# Substitutions in a minibinder for zebrafish fatty acid binding protein 1-B.1

The target is fatty acid binding protein 1-B.1 from Danio rerio.

Target sequence: MSFTGKYQLESQEGFVEFMKAVGLPDDMIEKGKDIKSVSEIEENGNQFKVTVTTGSKVLTNSFTIGQEADIETLTGERVKTIVNREGNKLKVVLNRITSITELVDANTLVNTLTLGGLVYKRISKRVA

Starting binder sequence: SAEAEYERLRRIARHIAKILQALLFADFYFMAIDESEDPEDGRRKLRELEERQIESLVRILAQ

The two are predicted to dock like this:
């Protein structure tokens, strides 16, 4: 099952408590509950290209599984990280925060972030 | 020293915050600047948000 596709964020679980813990202000948390965003993933072997679009704003990053990637931020800064693959799961570990991205079925992409006992899930549906 | 340890934790927190911004929270950061009045206001809001996240992450890392 390939990650290649276009996914629309449909729902979020555990959003408020996770975002408070990582420093999002209350007004952004309230607005973010209903955020509409689209992610486009291109997978070719171990190479990935991920494009996030919100309104007219677009951010694209590429990485190769297991290799250090230069990730571009919204301000044009570059930071290094490694995305690993464990079966059908993509994993990034950022000290106390872990992110797991998985296709739980052909049309459902789930990104799960954990911080201690806090769990935040983003559920997106394939639209193409 | 306490100052040196704080600066170490801030460097780690800044790295985490930038990866969260770019890979996991790009849509929230986009939303934050969507209401900006001009490019400079947008950059200021991004810096303020990142600094809040760094401060929260430093507290987490210090535990």
């Amino acid at each position: 099952m390939s990650f290649t596709g276009k996914y629309q964020l449909e729902s979020q679980e555990g959003f408020v408590e996770f975002m408070k813990a990582v420093g999002l202000p209350d007004d952004m948390i309230e607005k973010g509950k209903d955020i509409k965003s689209v992610s486009e993933i291109e997978e070719n072997g171990n190479q990935f290209k991920v494009t996030v679009t919100t309104g007219s704003k677009v951010l694209t990053n590429s990485f190769t599984i297991g290799q250090e990637a230069d990730i571009e931020t919204l301000t044009g800064e570059r930071v290094k990280t490694i995305v690993n693959r464990e079966g059908n799961k993509l994993k990034v570990v950022l000290n106390r925060i872990t992110s797991i991205t998985e296709l739980v079925d052909a049309n459902t992409l789930v990104n799960t972030l954990t911080l201690g006992g806090l769990v935040y899930k983003r559920i997106s549906k394939r639209v193409a | 020293s306490a100052e040196a340890e704080y600066e170490r934790l801030r460097r780690i927190a800044r790295h985490i915050a930038k990866i969260l911004q770019a890979l996991l929270f790009a849509d929230f950061y986009f939303m934050a600047i969507d209401e900006s009045e001009d490019p400079e206001d947008g950059r200021r809001k991004l810096r303020e948000l990142e600094e809040r996240q760094i401060e929260s992450l430093v507290r987490i890392l210090a535990q």

All structures and changes in binding described here are computed predictions, not laboratory measurements.

## Round 1

What happens when the starting binder, the first baseline, takes the substitutions Tyr29 to Ile and Gln63 to Asp?

The variant scores below the baseline and is dropped. In helix 2, Ile29 touches target Leu74 just as tyrosine does. At the binder's C-terminus, Asp63 loses the backbone hydrogen bond to target Arg96. That loss may matter, but neither substitution is tested alone.

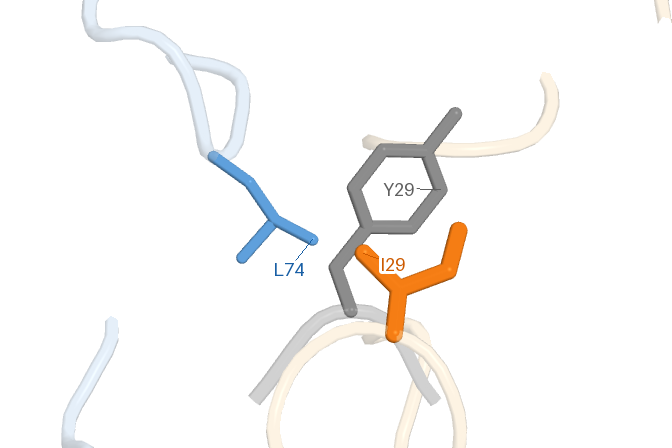
Tyr29 to Ile beside target Leu74, with the old side chain gray, the new one orange and the target blue. Throughout, dashed lines are the polar contacts of just the one model drawn; the text counts only contacts that most of the models share.

## Round 2

How does the binder fare with Ile12 to Thr and Ala22 to Phe, both in helix 1?

The pair is predicted to impair binding, so the baseline stays. Thr12 firms up a marginal contact with target Asn95. Ala22 rests against target Thr73, whereas Phe22 reaches target Phe63, Ile71 and Val83. Binder Ile19 loses target Ile71, suggesting that the ring displaces a neighbor.

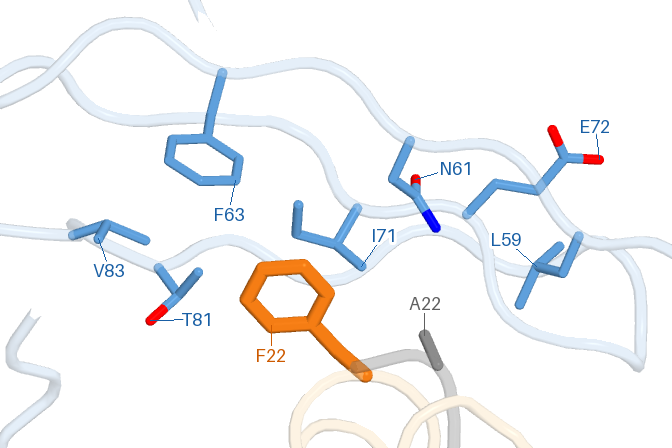
Ala22 to Phe among target residues including Phe63, Ile71 and Val83.

## Round 3

What follows from Ala26 to Pro in helix 2 and Asp41 to Glu in helix 3?

The modelled interaction gets stronger, and both substitutions enter the baseline. Pro26 keeps alanine's contact with target Val52 and adds target Leu59. Position 41 has no lasting target contact either way. Proline is therefore the likelier contributor, perhaps because its compact, rigid ring suits both this nonpolar patch and the start of a helix.

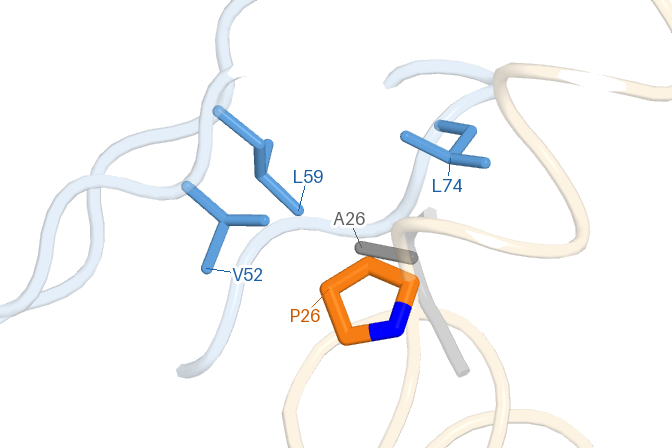
Ala26 to Pro with target Val52, Leu59 and Leu74.

## Round 4

Do Ile19 to Leu and Leu23 to Phe in helix 1 alter the prediction?

Together they are expected to hurt slightly, and neither is kept. Leu23 touches target Ile71, and Phe23 extends to target Asn61, Phe63, Thr81 and Val83 as well. Leu19 holds target Val79 and Thr81 but gives up Ile71 and Leu94, while binder Gln21 loses its hydrogen bond to the backbone of target Leu74. These losses may offset the ring's wider reach.

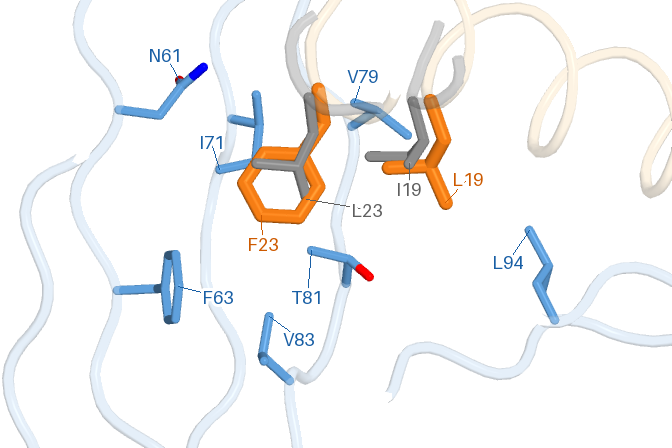
Leu23 to Phe and Ile19 to Leu near target Phe63, Ile71, Val79 and Thr81.

## Round 5

What is the effect of Lys18 to Asn in helix 1?

This substitution is predicted to impair binding and is set aside. Asn18 still lies against target Thr73 and Val79, but lysine's salt bridge to target Glu77 disappears. The site appears to prefer a long, positively charged side chain that can reach the carboxylate.

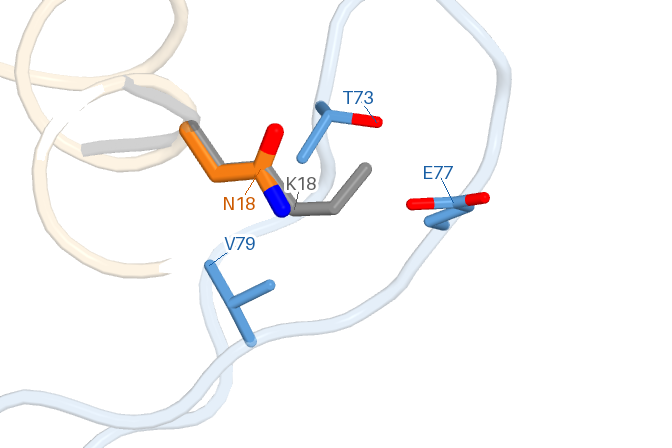
Lys18 to Asn with target Thr73, Glu77 and Val79.

## Round 6

Where does His15 to Arg, also in helix 1, leave the design?

It scores about level with the baseline, which stands. Both residues touch target Val79 and form a hydrogen bond to the backbone of target Lys80, so arginine seems to do the same job as histidine.

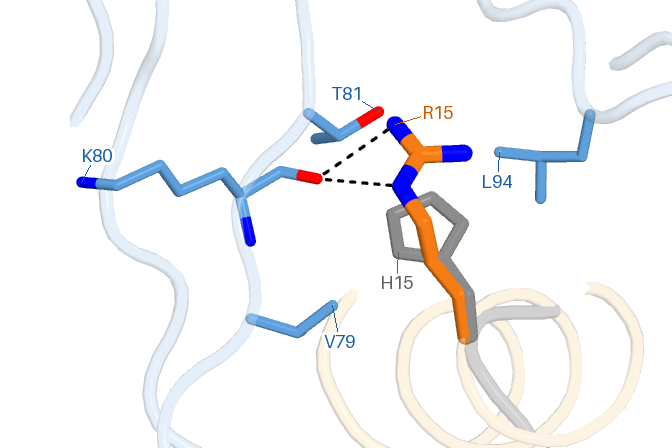
His15 to Arg near target Val79, Lys80, Thr81 and Leu94.

## Round 7

What does Leu23 to Tyr do on its own?

The modelled interaction is essentially unchanged, and leucine stays. Tyrosine exchanges target Ile71 for target Phe63, Val83 and Val92, while binder Ile19, Leu20 and Leu24 give up some packing. This hydrophobic region apparently has room for a ring without rewarding one.

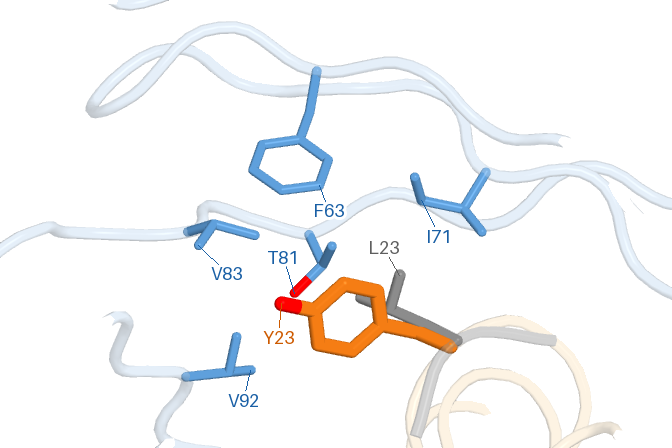
Leu23 to Tyr among target Phe63, Ile71, Thr81, Val83 and Val92.

## Round 8

How do Lys18 to Arg in helix 1 and Phe30 to Leu in helix 2 compare with the baseline?

The variant scores above it and becomes the new baseline. Arg18 preserves the salt bridge to target Glu77 and the contacts with target Thr73 and Val79, and now also lies against the glutamate. Leu30 retains phenylalanine's partners, target Val52, Thr54, Lys57, Val58, Leu59 and Leu74, and adds Thr53. Elsewhere, binder Glu50 no longer sits near the like charge of target Glu77. Better charge pairing or a closer fit could be responsible, and the two cannot be separated here.

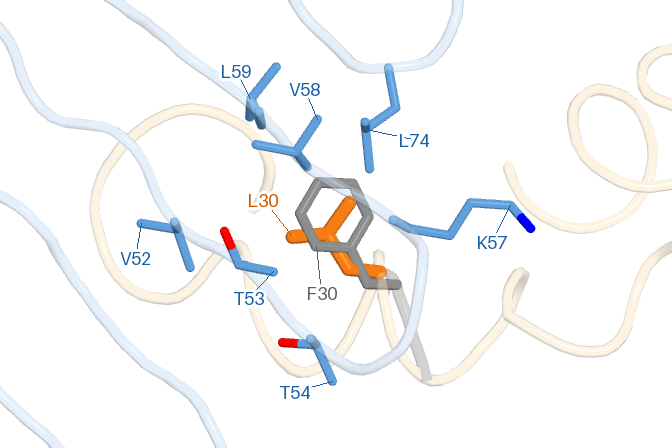
Phe30 to Leu beside target Val52, Thr53, Leu59 and Leu74.

## Round 9

What comes of pairing Pro26 to Leu in helix 2 with Leu49 to Trp in helix 3?

The modelled interaction gets much weaker, and the pair is discarded. Leu26 adds target Leu74 to proline's contacts. Trp49 stays on target Pro25 and Met28 but loses target Leu24. Contacts along helix 1 also shift, so the extra bulk at either site may disturb how the binder sits.

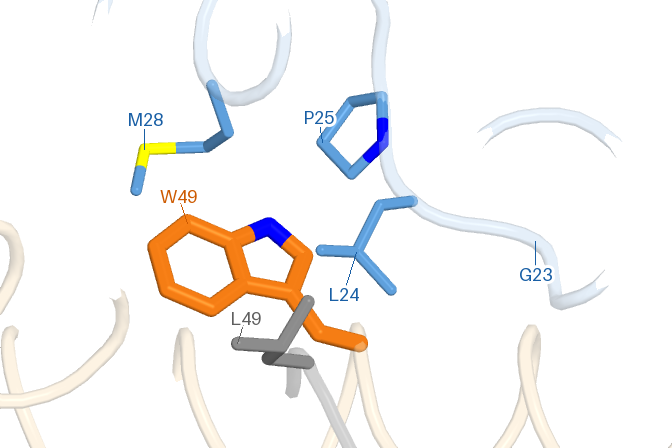
Leu49 to Trp with target Gly23, Leu24, Pro25 and Met28.

## Round 10

How does the design respond to Ile33 to Ala in helix 2 and Ser56 to Ala in helix 3?

Predicted binding hardly moves, so the baseline remains. Ile33 leans on target Lys57, which alanine only grazes. Position 56 merely brushes target Ala21, Val22 and Gly23 with either residue. Neither side chain seems to contribute much.

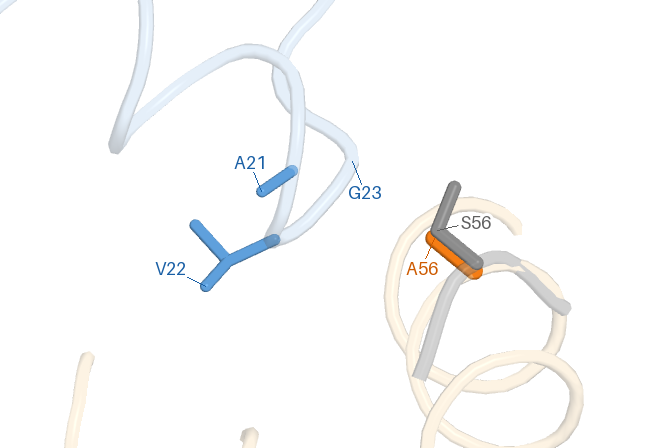
Ser56 to Ala near target Ala21, Val22 and Gly23.

## Round 11

What if Ile19 to Leu comes with Met31 to Gln in helix 2?

The pair is expected neither to help nor to hurt and is not carried forward. Here Leu19 matches isoleucine's contacts with target Val79, Thr81 and Leu94. Gln31 keeps target Ile35 but trades target Met28, Lys31 and Gly32 for Thr54, suggesting that this spot tolerates a polar side chain.

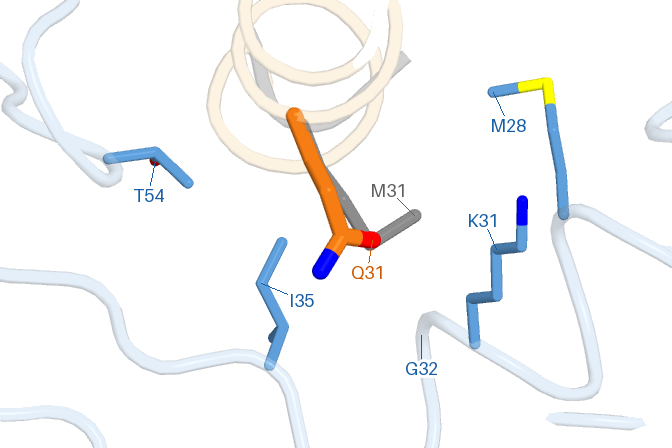
Met31 to Gln with target Met28, Lys31, Gly32, Ile35 and Thr54.

## Round 12

What is predicted for Pro26 to Trp in helix 2 with Leu46 to Met in helix 3?

The variant scores far below the baseline and is dropped. Met46 touches target Leu74 and Thr75 as leucine does. Trp26 spreads beyond target Val52 and Leu59 to Lys57, Val58 and Leu74, yet binder Ile19 loses target Leu94 and binder Leu20 loses target Val22. The same losses occur in round 9, which points to bulk at position 26, although neither round isolates it.

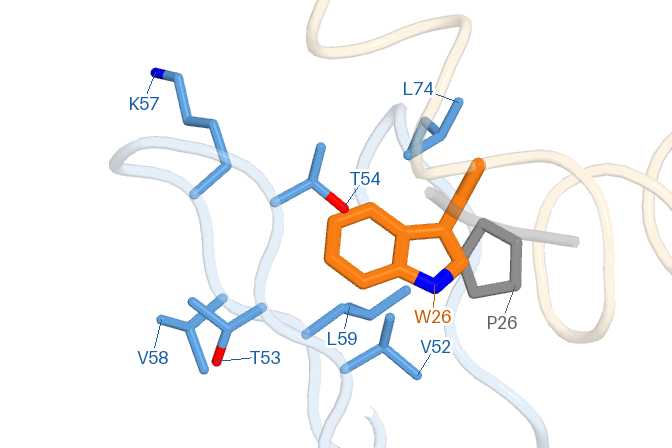
Pro26 to Trp among target Val52, Lys57, Val58, Leu59 and Leu74.

## Round 13

How does Phe28 to Ile in helix 2 turn out?

It is predicted to improve binding and joins the baseline. Ile28 keeps target Phe15 and Ile35 while releasing target Met19 and Gly32, and binder Phe25 gains target Tyr120. A smaller hydrophobic side chain may let its neighbors settle, though the contacts alone do not establish why it helps.

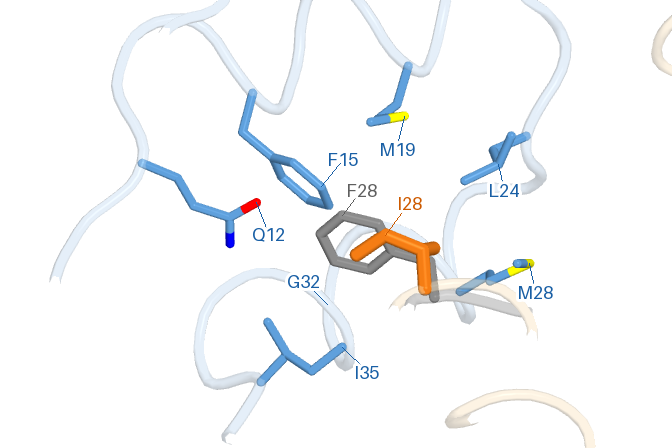
Phe28 to Ile near target Phe15, Met19, Gly32 and Ile35.

## Round 14

What results from Ile16 to Asn in helix 1 together with Ile33 to Ala?

The modelled interaction stays about as strong, and the baseline is retained. Asn16 keeps the contact with target Leu94 and adds a hydrogen bond to target Asn95, while Ala33 again only skims target Lys57. The new bond brings no evident net benefit.

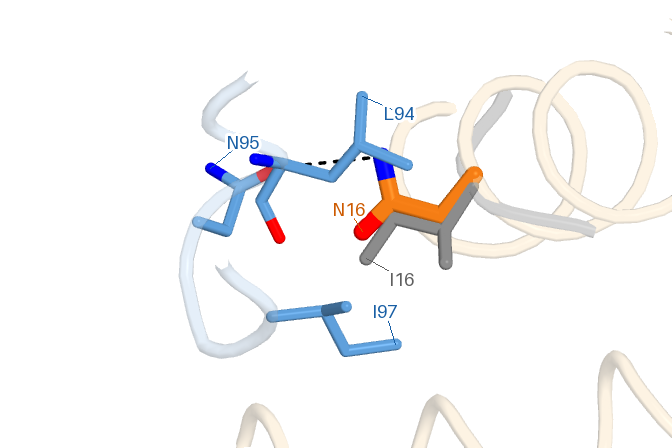
Ile16 to Asn with target Leu94, Asn95 and Ile97.

## The best design and what the target favors

The round 13 design is the best overall and scores far above the start. It carries Lys18 to Arg, Ala26 to Pro, Phe28 to Ile, Phe30 to Leu and Asp41 to Glu.

Final binder sequence: SAEAEYERLRRIARHIARILQALLFPDIYLMAIDESEDPEEGRRKLRELEERQIESLVRILAQ

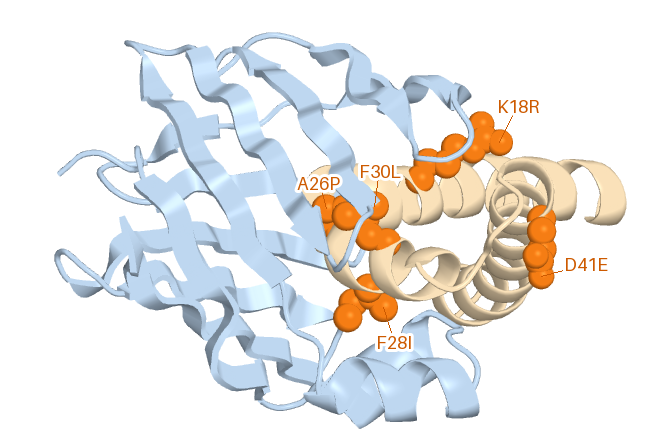
The final complex, with the target pale blue, the binder pale orange and side chains that differ from the start as orange spheres.

The predictions favor a largely hydrophobic interface centered on the end of binder helix 1 and the start of helix 2. Binder Ile19, Leu23 and Leu24 meet the target's strands, and binder Phe25 lies against target Phe18, Met19, Leu113 and Tyr120. Helix 3 adds nonpolar contacts through binder Leu46, Leu49 and Ile60. Charges complete the fit: a long, positive residue at position 18 pairs with target Glu77, and binder Asp27, never varied, pairs with target Arg122.

In helix 2, the favored side chains are nonpolar and modest in size: proline at 26, isoleucine at 28 and leucine at 30, with only the isoleucine tested alone. Binder positions 15, 16, 31, 33 and 56 appear tolerant of the substitutions tried, and a ring at 23 offers no predicted gain. The predictions argue against a short, neutral residue at 18 and, on evidence from paired substitutions, against bulk at 22 and especially 26, even when the larger side chain touches more of the target.